The target is electron transfer flavoprotein regulatory factor 1, and the binder is an antibody Fv. The site is a mostly helical surface where hydrophobic and aromatic side chains lie among lysines, arginines and asparagines.

Target sequence: MANSLRGEVLNLYKNLLYLGREYPKGADYFRSRLKAAFLKNKDVKDPEKIKQLIARGEFVIKELEALYFLRKYRAMKQRYY

Starting Fv: VH: QVQLQESGPGLVKPSETLSLTCTVSGFSIDDDFLHWVRQAPGKGLEWLGVIFGGGFPYYNTPFTSRLTISVDTSKNQFSLKLSSVTAADTAVYYCARMFDLDELHWGQGTLVTVSS VL: EIVLTQSPDFQSVTPKEKVTITCRASQSVTTTLHWYQQKPDQSPKLLIKHATTLQSGIPSRFSGSGSGTDFTLTINSLEAEDAATYYCQQEYNGPLTFGQGTKLEIK

Folding the sequences together gives this model.
């Protein structure tokens, strides 16, 4: 895997970890599932498959942001409190 | 409680490999972002790279050909190897842990001198 | 990569005076910009994270402001113990990068 793609994967993973801290079933639950998905895919080397996985993860970020916005009734704060 | 401690040779000959280990106590490193940063004498801070999840590294561009970061989760340690060193690689080397996803916690640093 | 440029590189300052240090990013980092203090022979110490959040144990004379590309660290009434080098650092995107540093000395 190219070094720049590794950077994108880690940035995505960090952002998902950050958003998962407020997950309804709890942060430990979300973190376990995220780690399992990361480990399942960590040996993928095809750049196009990696980009597809990154795009899927970015979609999950948008779904979580929308979920948290609705729960906070338009009071959603910046990514970092 | 949580401590990071760099260890390794303080003197390395040119063209050889600089090798350092960071030992973490008080916390398991399995799910951490673990960094190496260096500072040449009288100079600023230079980020070298990070490793996550016990085996997923990301390196700063100038170092991609010479740098290897690795982790040994059974020893709660992570390591740096920098090959083909020159005098320009003389620096204080810091290991650091990303606490709470946004805050670096630093070791005390170790000086490595590259000299004949 | 995101380049951080600090100003000034060096400043000699009278105690009790106000000090302002700037950090300019080559592209937006939103608010993901942190400030560190480093004294001789010591590891960097976090002062402010996310542009404005003062860390526990850091004196209230320190404050931070800014977002996007322009950030400021302010020391409202300089104390002798504040003589140090100050770095901004971003972790928004790409490799982590640091500003080149600002060295403060006390007259």
């Amino acid at each position: 895997m190219a070094n720049s793609l590794r950077g994108e994967v880690l940035n995505l993973y960090k952002n998902l970890l950050y958003l998962g801290r407020e997950y309804p079933k709890g942060a430990d639950y979300f973190r376990s599932r995220l780690k399992a998905a990361f480990l399942k895919n960590k040996d993928v080397k095809d750049p196009e498959k990696i980009k597809q996985l990154i795009a899927r993860g970015e979609f999950v970020i948008k779904e979580l942001e929308a979920l948290y916005f609705l729960r906070k009734y338009r009071a959603m704060k910046q990514r970092y409190y | 409680q949580v401590q990071l401690q760099e260890s390794g040779p303080g003197l390395v000959k040119p063209s050889e490999t600089l090798s350092l280990t960071c030992t973490v106590s008080g916390f398991s490193i399995d799910d951490d972002f673990l960094h190496w940063v260096r500072q040449a004498p009288g100079k600023g801070l230079e980020w070298l790279g990070v490793i996550f999840g016990g085996g997923f590294p990301y390196y700063n561009t100038p170092f991609t050909s010479r740098l290897t970061i690795s982790v040994d989760t059974s020893k709660n340690q992570f390591s740096l190897k920098l090959s083909s060193v020159t005098a320009a690689d003389t620096a204080v080397y810091y290991c650091a842990r990303m606490f709470d996803l946004d805050e670096l916690h630093w070791g005390q640093g170790t000086l490595v001198t590259v000299s004949s | 990569e995101i380049v951080l440029t600090q100003s000034p590189d060096f400043q000699s300052v009278t105690p009790k005076e106000k000090v302002t240090i700037t950090c300019r990013a080559s592209q937006s980092v939103t608010t993901t910009l942190h400030w560190y203090q480093q004294k001789p022979d010591q590891s960097p110490k976090l002062l402010i994270k996310h542009a404005t959040t003062l860390q526990s144990g850091i004196p209230s004379r320190f404050s931070g402001s800014g977002s996007g590309t322009d950030f400021t660290l302010t020391i409202n009434s300089l104390e002798a113990e504040d003589a140090a080098t100050y770095y901004c650092q971003q972790e928004y995107n790409g490799p982590l990068t640091f500003g080149q540093g600002t060295k403060l000395e006390i007259k």

All structures and outcomes here are computed predictions, plausible but untested by experiment. Numbering runs sequentially along each chain and follows no antibody scheme. Each design is made from, and compared with, the working design, meaning the best so far.

Heavy F56G/light Y92F is a far poorer predicted binder than the starting Fv. Heavy Phe56, in CDR-H2, lies against target Met1, Arg6, Val9, Leu10 and Phe38, whereas light Tyr92, in CDR-L3, only grazes target Asn11. The variant cannot be placed reliably. Losing the Phe56 ring is the likelier cause, although the two replacements are not separated.

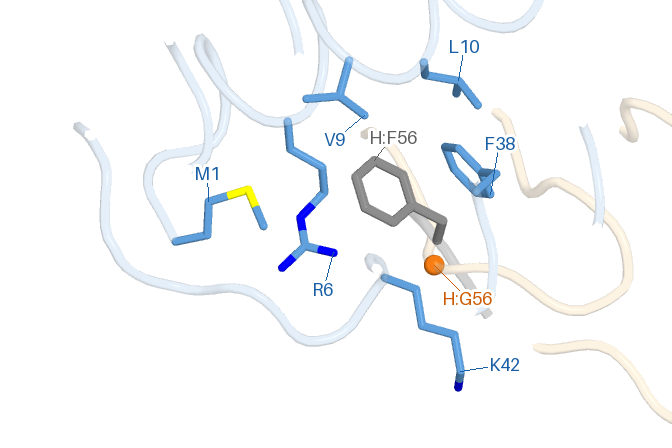
Heavy F56G, with the old side chain in gray, the new residue in orange, and target Met1, Arg6, Val9, Leu10, Phe38 and Lys42 in blue. Only one of the repeated predictions is pictured each time, with dashes for its possible hydrogen bonds; the text counts only contacts that most of the models share.

With heavy Y58L/light N93D, predicted affinity decreases sharply. Heavy Tyr58, in CDR-H2, covers target Asn3, Arg6 and Gly7, while light Asn93, in CDR-L3, hardly reaches target Asn11. No dependable complex emerges, so the lost ring, the added charge or both could be responsible.

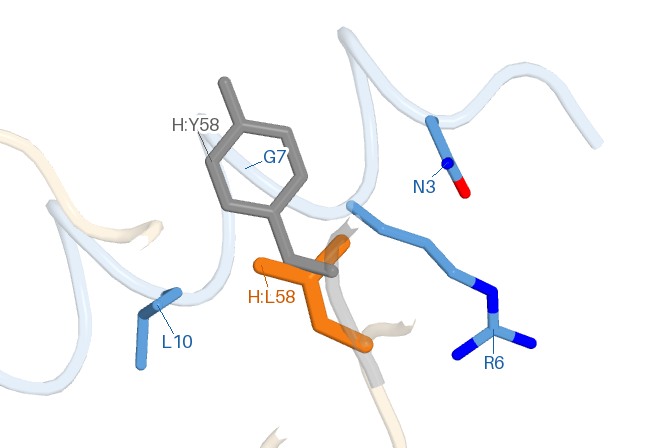
Heavy Y58L beside target Asn3, Arg6, Gly7 and Leu10.

Light T31H is predicted to be tolerated, with no real gain. This CDR-L1 threonine only brushes target Gln78, and histidine finds no lasting partner, so little seems to be at stake here. The starting Fv remains the working design.

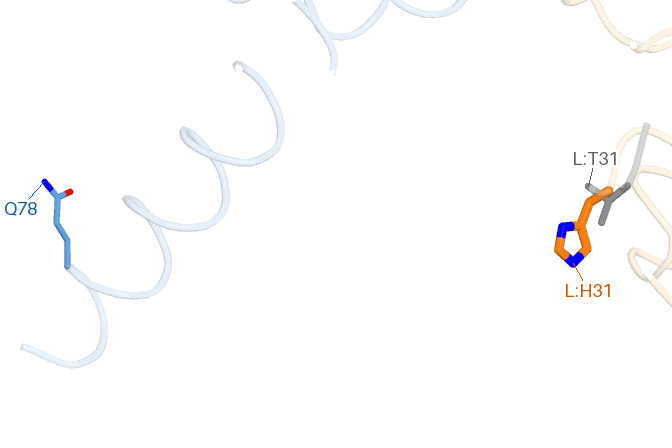
Light T31H near target Gln78.

Heavy G53L is predicted to strengthen binding greatly. Glycine at this CDR-H2 position makes no consistent contact, but leucine reaches target Tyr13, Lys35 and Phe38. It probably fills a hydrophobic space between the aromatic rings and the lysine's carbon chain. Nearby, heavy Phe33 gains target Tyr13, heavy Phe52 gains target Val9, and heavy Tyr58 takes over target Leu10 from heavy Phe56. This becomes the working design.

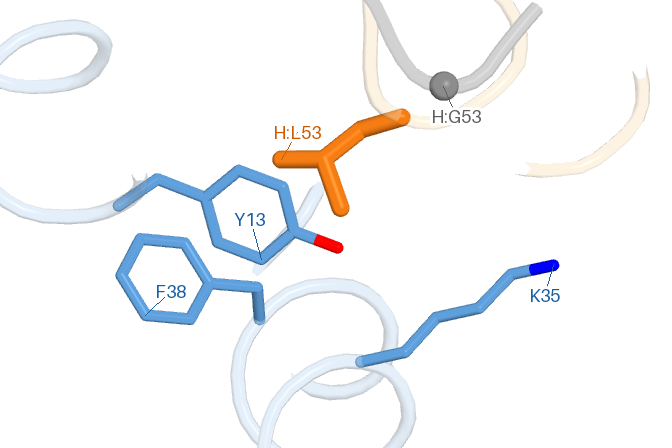
Heavy G53L with target Tyr13, Lys35 and Phe38.

Heavy F56D/light G94A is predicted to be severely damaging. Heavy Phe56 now rests on target Val9, and light Gly94, in CDR-L3, skims target Asn11. The variant has no trustworthy binding mode. A carboxylate is a poor substitute for a ring against valine, though the alanine could also disturb its own loop.

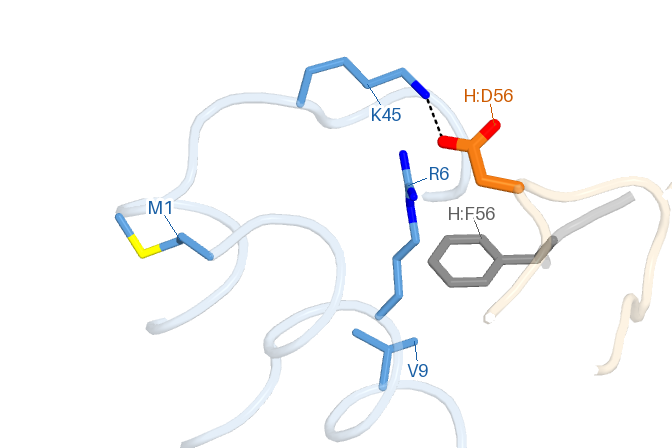
Heavy F56D with target Met1, Arg6, Val9 and Lys45.

Predicted affinity decreases with heavy D31Y. The CDR-H1 aspartate both lies against target Lys35 and forms a salt bridge with it. Tyrosine keeps the packing but loses the charge pairing, which suggests that the charge is worth more here than extra surface.

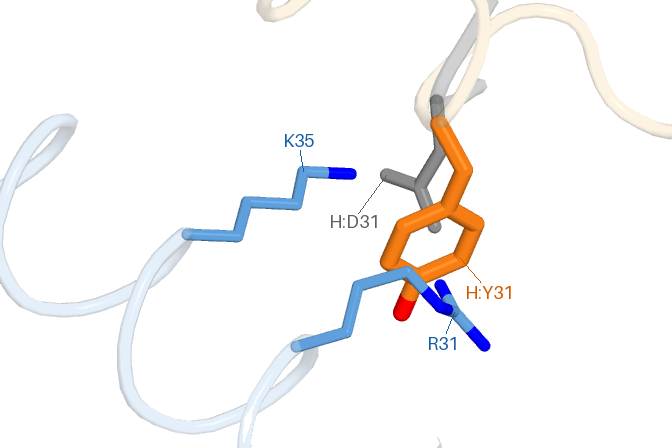
Heavy D31Y beside target Arg31 and Lys35.

Heavy F33H/P57N gives a much poorer predicted binder. Heavy Phe33, in CDR-H1, sits among target Leu10, Tyr13, Lys14 and Leu17, and heavy Pro57, in CDR-H2, leans on target Arg6. The variant's placement is too uncertain to assign contacts. Histidine may be too polar for that patch and asparagine may loosen the loop, but their shares cannot be told apart.

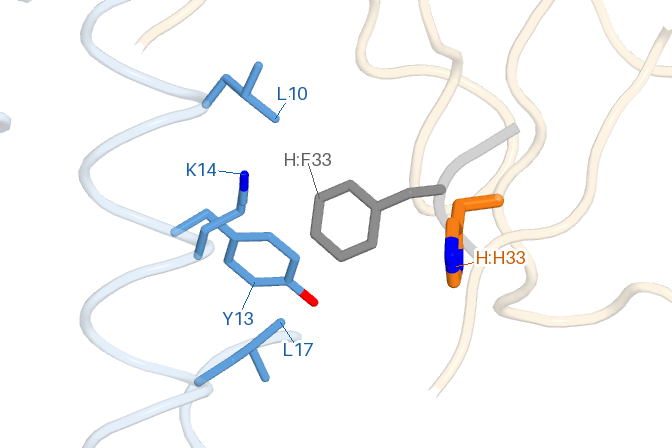
Heavy F33H, with the variant laid onto the earlier design's pose, among target Leu10, Tyr13, Lys14 and Leu17.

Heavy Y58L on its own is predicted to weaken binding greatly. Leucine still meets target Asn3, Arg6 and Gly7 but no longer reaches Leu10. A flat ring probably covers the helix at Gly7 better than a shorter, branched side chain does. This replacement could therefore account for the earlier Y58L/N93D result.

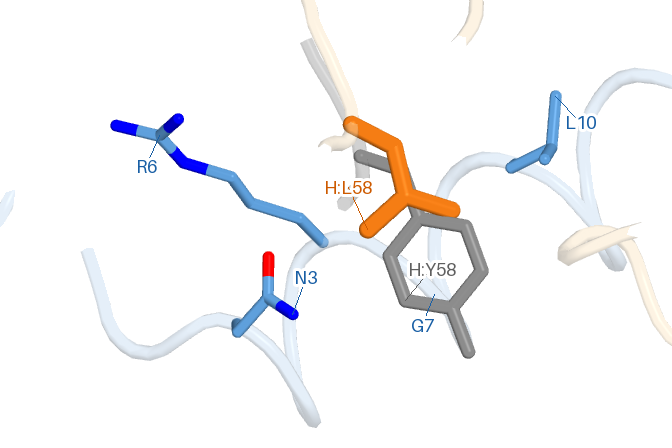
Heavy Y58L with target Asn3, Arg6, Gly7 and Leu10.

Predicted affinity increases with heavy E103P. Neither residue at this CDR-H3 position keeps up a contact with the target, but the Fv shifts and heavy Leu101 gains packing against target Lys14. The benefit appears indirect, perhaps because proline restrains the loop in a useful shape. Pro103 joins Leu53 in the working design.

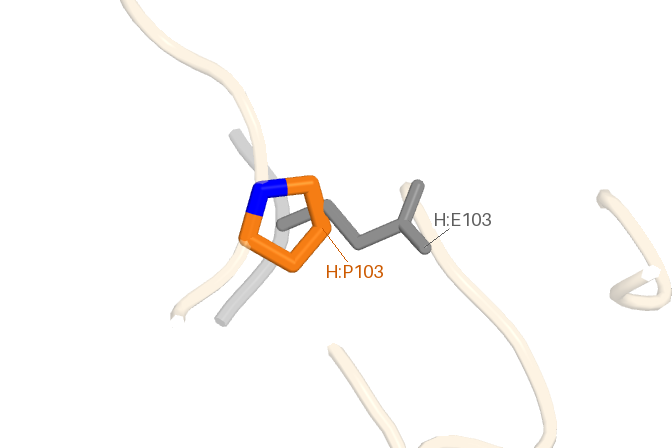
Heavy E103P, with no target residue close enough to be drawn.

Heavy P57A is a poorer predicted binder. The proline's packing against target Arg6 gives way to a backbone hydrogen bond with the same residue. Next door, heavy Phe56 leaves target Phe38 and Lys42 for Met1 and Arg6, so proline may help by orienting its neighbour.

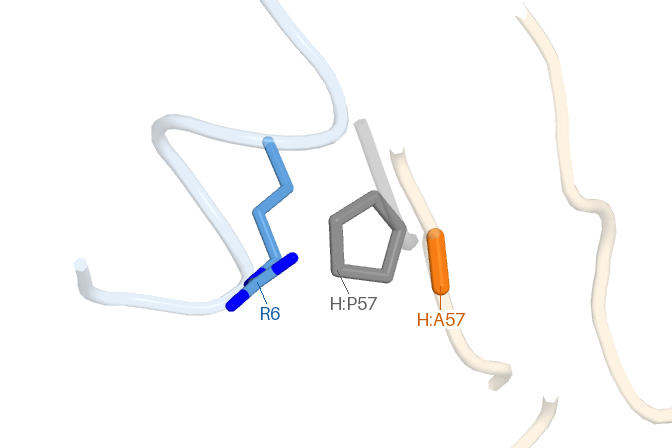
Heavy P57A beside target Arg6.

Light T30I leaves predicted affinity about where it is. The CDR-L1 threonine has no persistent contact, and isoleucine only just reaches target Met76 and Lys77. Such a glancing touch probably buries too little surface to matter, and the replacement is not kept.

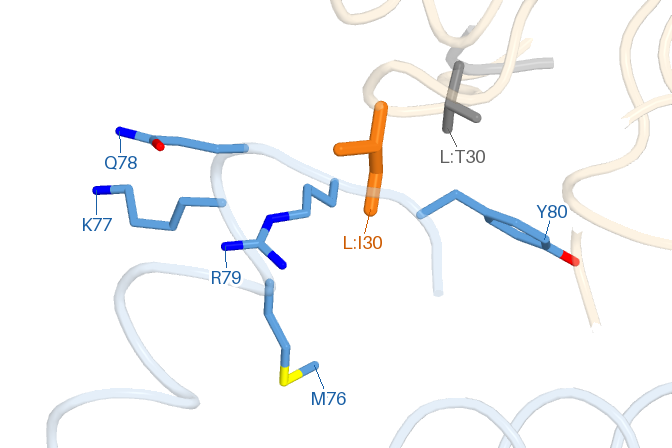
Light T30I near target Met76, Lys77, Gln78, Arg79 and Tyr80.

Heavy M98Q/D100Q is predicted to be advantageous. In CDR-H3, position 98 loses a faint contact with target Lys14, while position 100 trades a salt bridge to target Arg21 for packing against Arg31. Heavy Leu101 also loses target Arg21, and light Gly94 loses a backbone hydrogen bond to target Asn11. These contacts do not readily explain the gain, and neither glutamine can be credited alone. Both enter the working design.

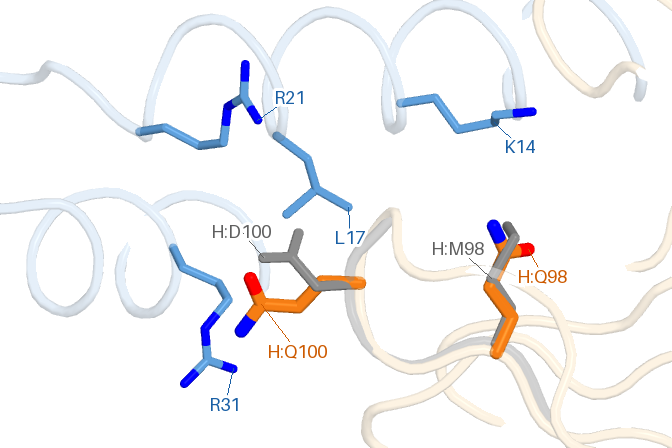
Heavy M98Q/D100Q with target Lys14, Leu17, Arg21 and Arg31.

Heavy F56D/L101Q is predicted to weaken binding. Position 56 gives up packing against target Phe38 and Lys42 for hydrogen bonds to Met1 and Arg6. Heavy Leu101 lies across target Lys14, Leu17 and Tyr18, whereas glutamine meets Tyr18 and Arg21. Elsewhere, heavy Phe52 and Gln98 gain hydrogen bonds, but heavy Phe52, Leu53 and Pro57 lose target Tyr13, Lys35 and Arg6, respectively. For this pair, the new polar contacts apparently do not repay the lost packing.

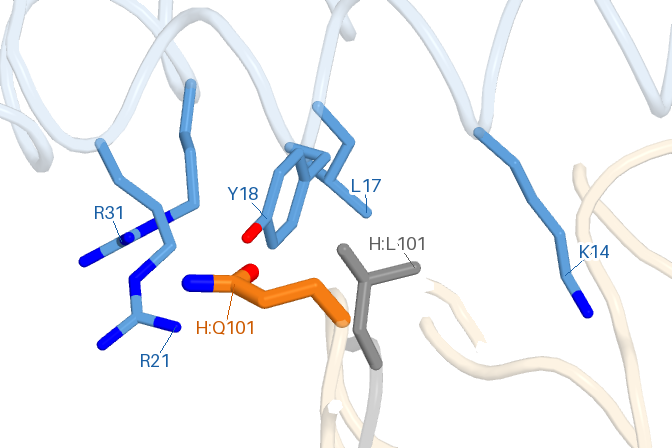
Heavy L101Q with target Lys14, Leu17, Tyr18, Arg21 and Arg31.

With heavy F52R, predicted affinity decreases steeply. The CDR-H2 phenylalanine nestles against target Val9, Leu10 and Tyr13. With arginine, the Fv is modelled in a different pose, where the new side chain forms a salt bridge with target Glu65 and touches Phe69. The original hydrophobic patch probably cannot accommodate the charge.

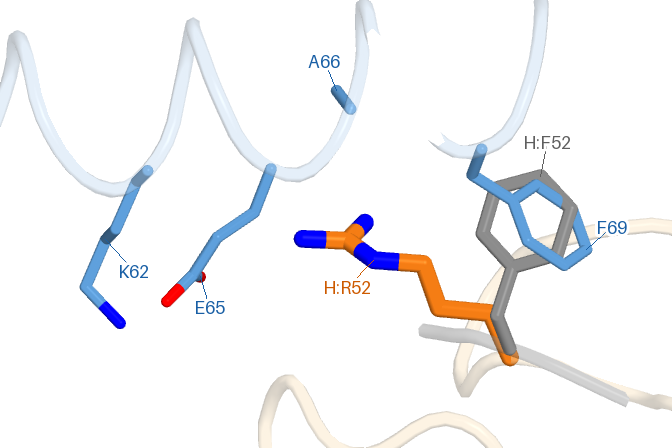
Heavy F52R, with the old binder laid onto the new pose, near target Lys62, Glu65, Ala66 and Phe69.

Heavy Y58D is predicted to be damaging. Aspartate keeps target Arg6 and Leu10 but loses Asn3 and Gly7, and no salt bridge to the arginine appears. Heavy Val50 picks up target Leu10, while heavy Pro57 loses target Arg6. As with leucine, the smaller side chain seems unable to match the ring's coverage.

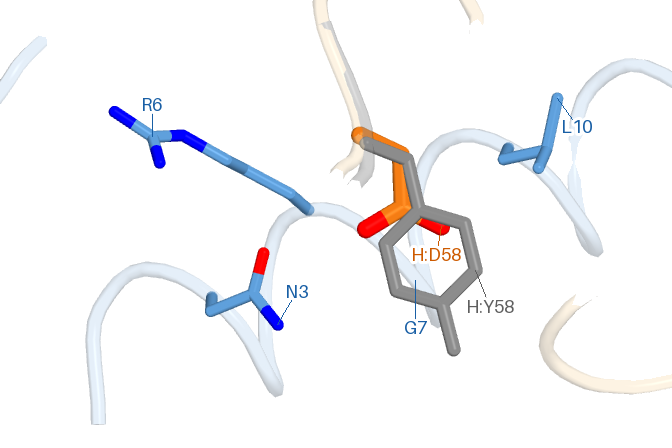
Heavy Y58D beside target Asn3, Arg6, Gly7 and Leu10.

Heavy G54Y makes a poorer predicted binder. This CDR-H2 glycine has no regular partner, and tyrosine adds contact with target Leu39. However, heavy Phe56 moves from target Phe38 and Lys42 to Met1, Arg6 and Val9. The rearrangement resembles that of P57A and may cost more than the new contact provides.

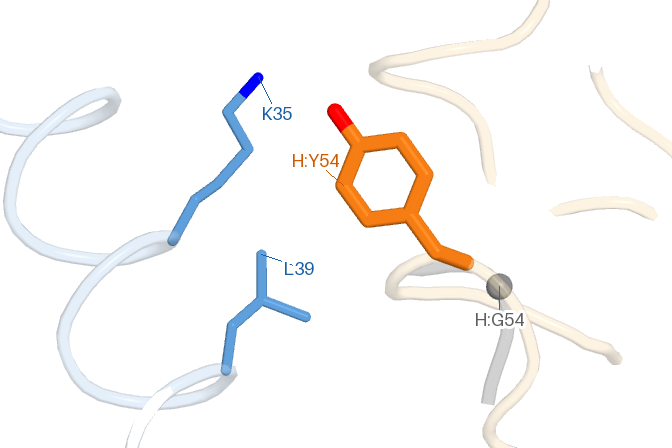
Heavy G54Y with target Lys35 and Leu39.

Heavy F56S/light N93D is predicted to weaken binding severely. Serine loses the ring's contacts with target Phe38 and Lys42 and scarcely reaches Arg6 and Lys45. Light residue 93 hydrogen bonds to target Asn11 as either asparagine or aspartate, but light Glu91 loses its backbone hydrogen bond to target Lys14. The missing ring is a plausible cause, though the aspartate may contribute.

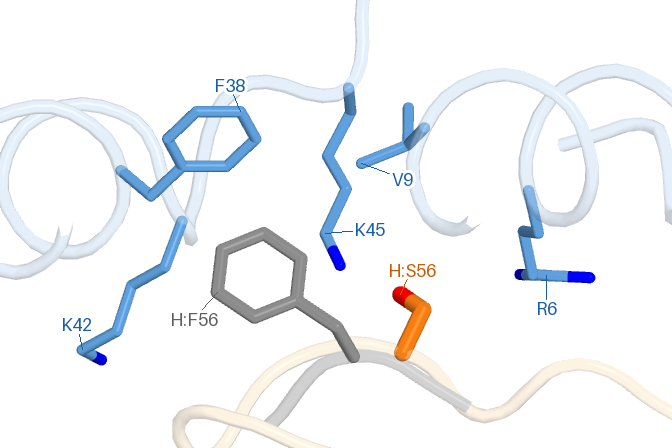
Heavy F56S with target Arg6, Val9, Phe38, Lys42 and Lys45.

The best design overall carries heavy G53L/M98Q/D100Q/E103P with an unchanged light chain. It is a far better predicted binder than the starting Fv, and its interface is modelled with confidence.

Final Fv: VH: QVQLQESGPGLVKPSETLSLTCTVSGFSIDDDFLHWVRQAPGKGLEWLGVIFLGGFPYYNTPFTSRLTISVDTSKNQFSLKLSSVTAADTAVYYCARQFQLDPLHWGQGTLVTVSS VL: EIVLTQSPDFQSVTPKEKVTITCRASQSVTTTLHWYQQKPDQSPKLLIKHATTLQSGIPSRFSGSGSGTDFTLTINSLEAEDAATYYCQQEYNGPLTFGQGTKLEIK

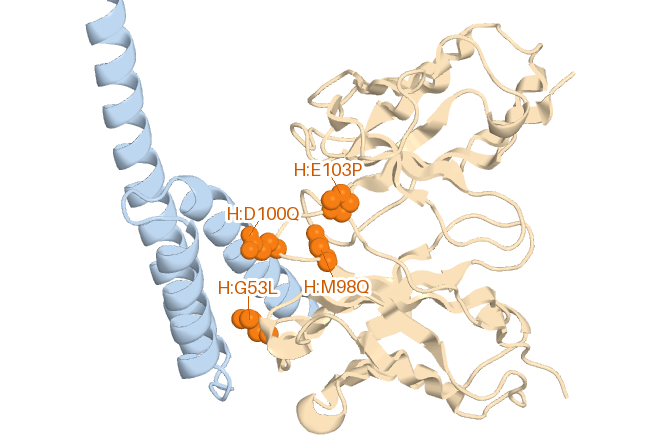
The whole final complex, with the target in pale blue, the binder in pale orange and the side chains that differ from the start as orange spheres.

Against this target, the predictions favor a hydrophobic, largely aromatic surface supplied by the heavy chain. Heavy Phe33 and Phe52 cover the patch around target Leu10 and Tyr13, heavy Leu53 fills the space by target Phe38, and heavy Tyr58 lies over target Gly7. Heavy Phe56 and Leu101 also look worth keeping, although they, like Phe33, are only replaced in pairs. Prolines at heavy 57 and 103 are favored, probably for loop shape, as are the glutamines at heavy 98 and 100 taken together.

Around that core, the favored design pairs heavy Asp31 with target Lys35, light Glu91 with target Lys14, and light Asn93 with target Asn11, while the replacements at light 30 and 31 make little difference. The predictions argue against shrinking the core aromatics or making them charged, giving up the salt bridge at heavy 31, and adding a bulky ring at heavy 54.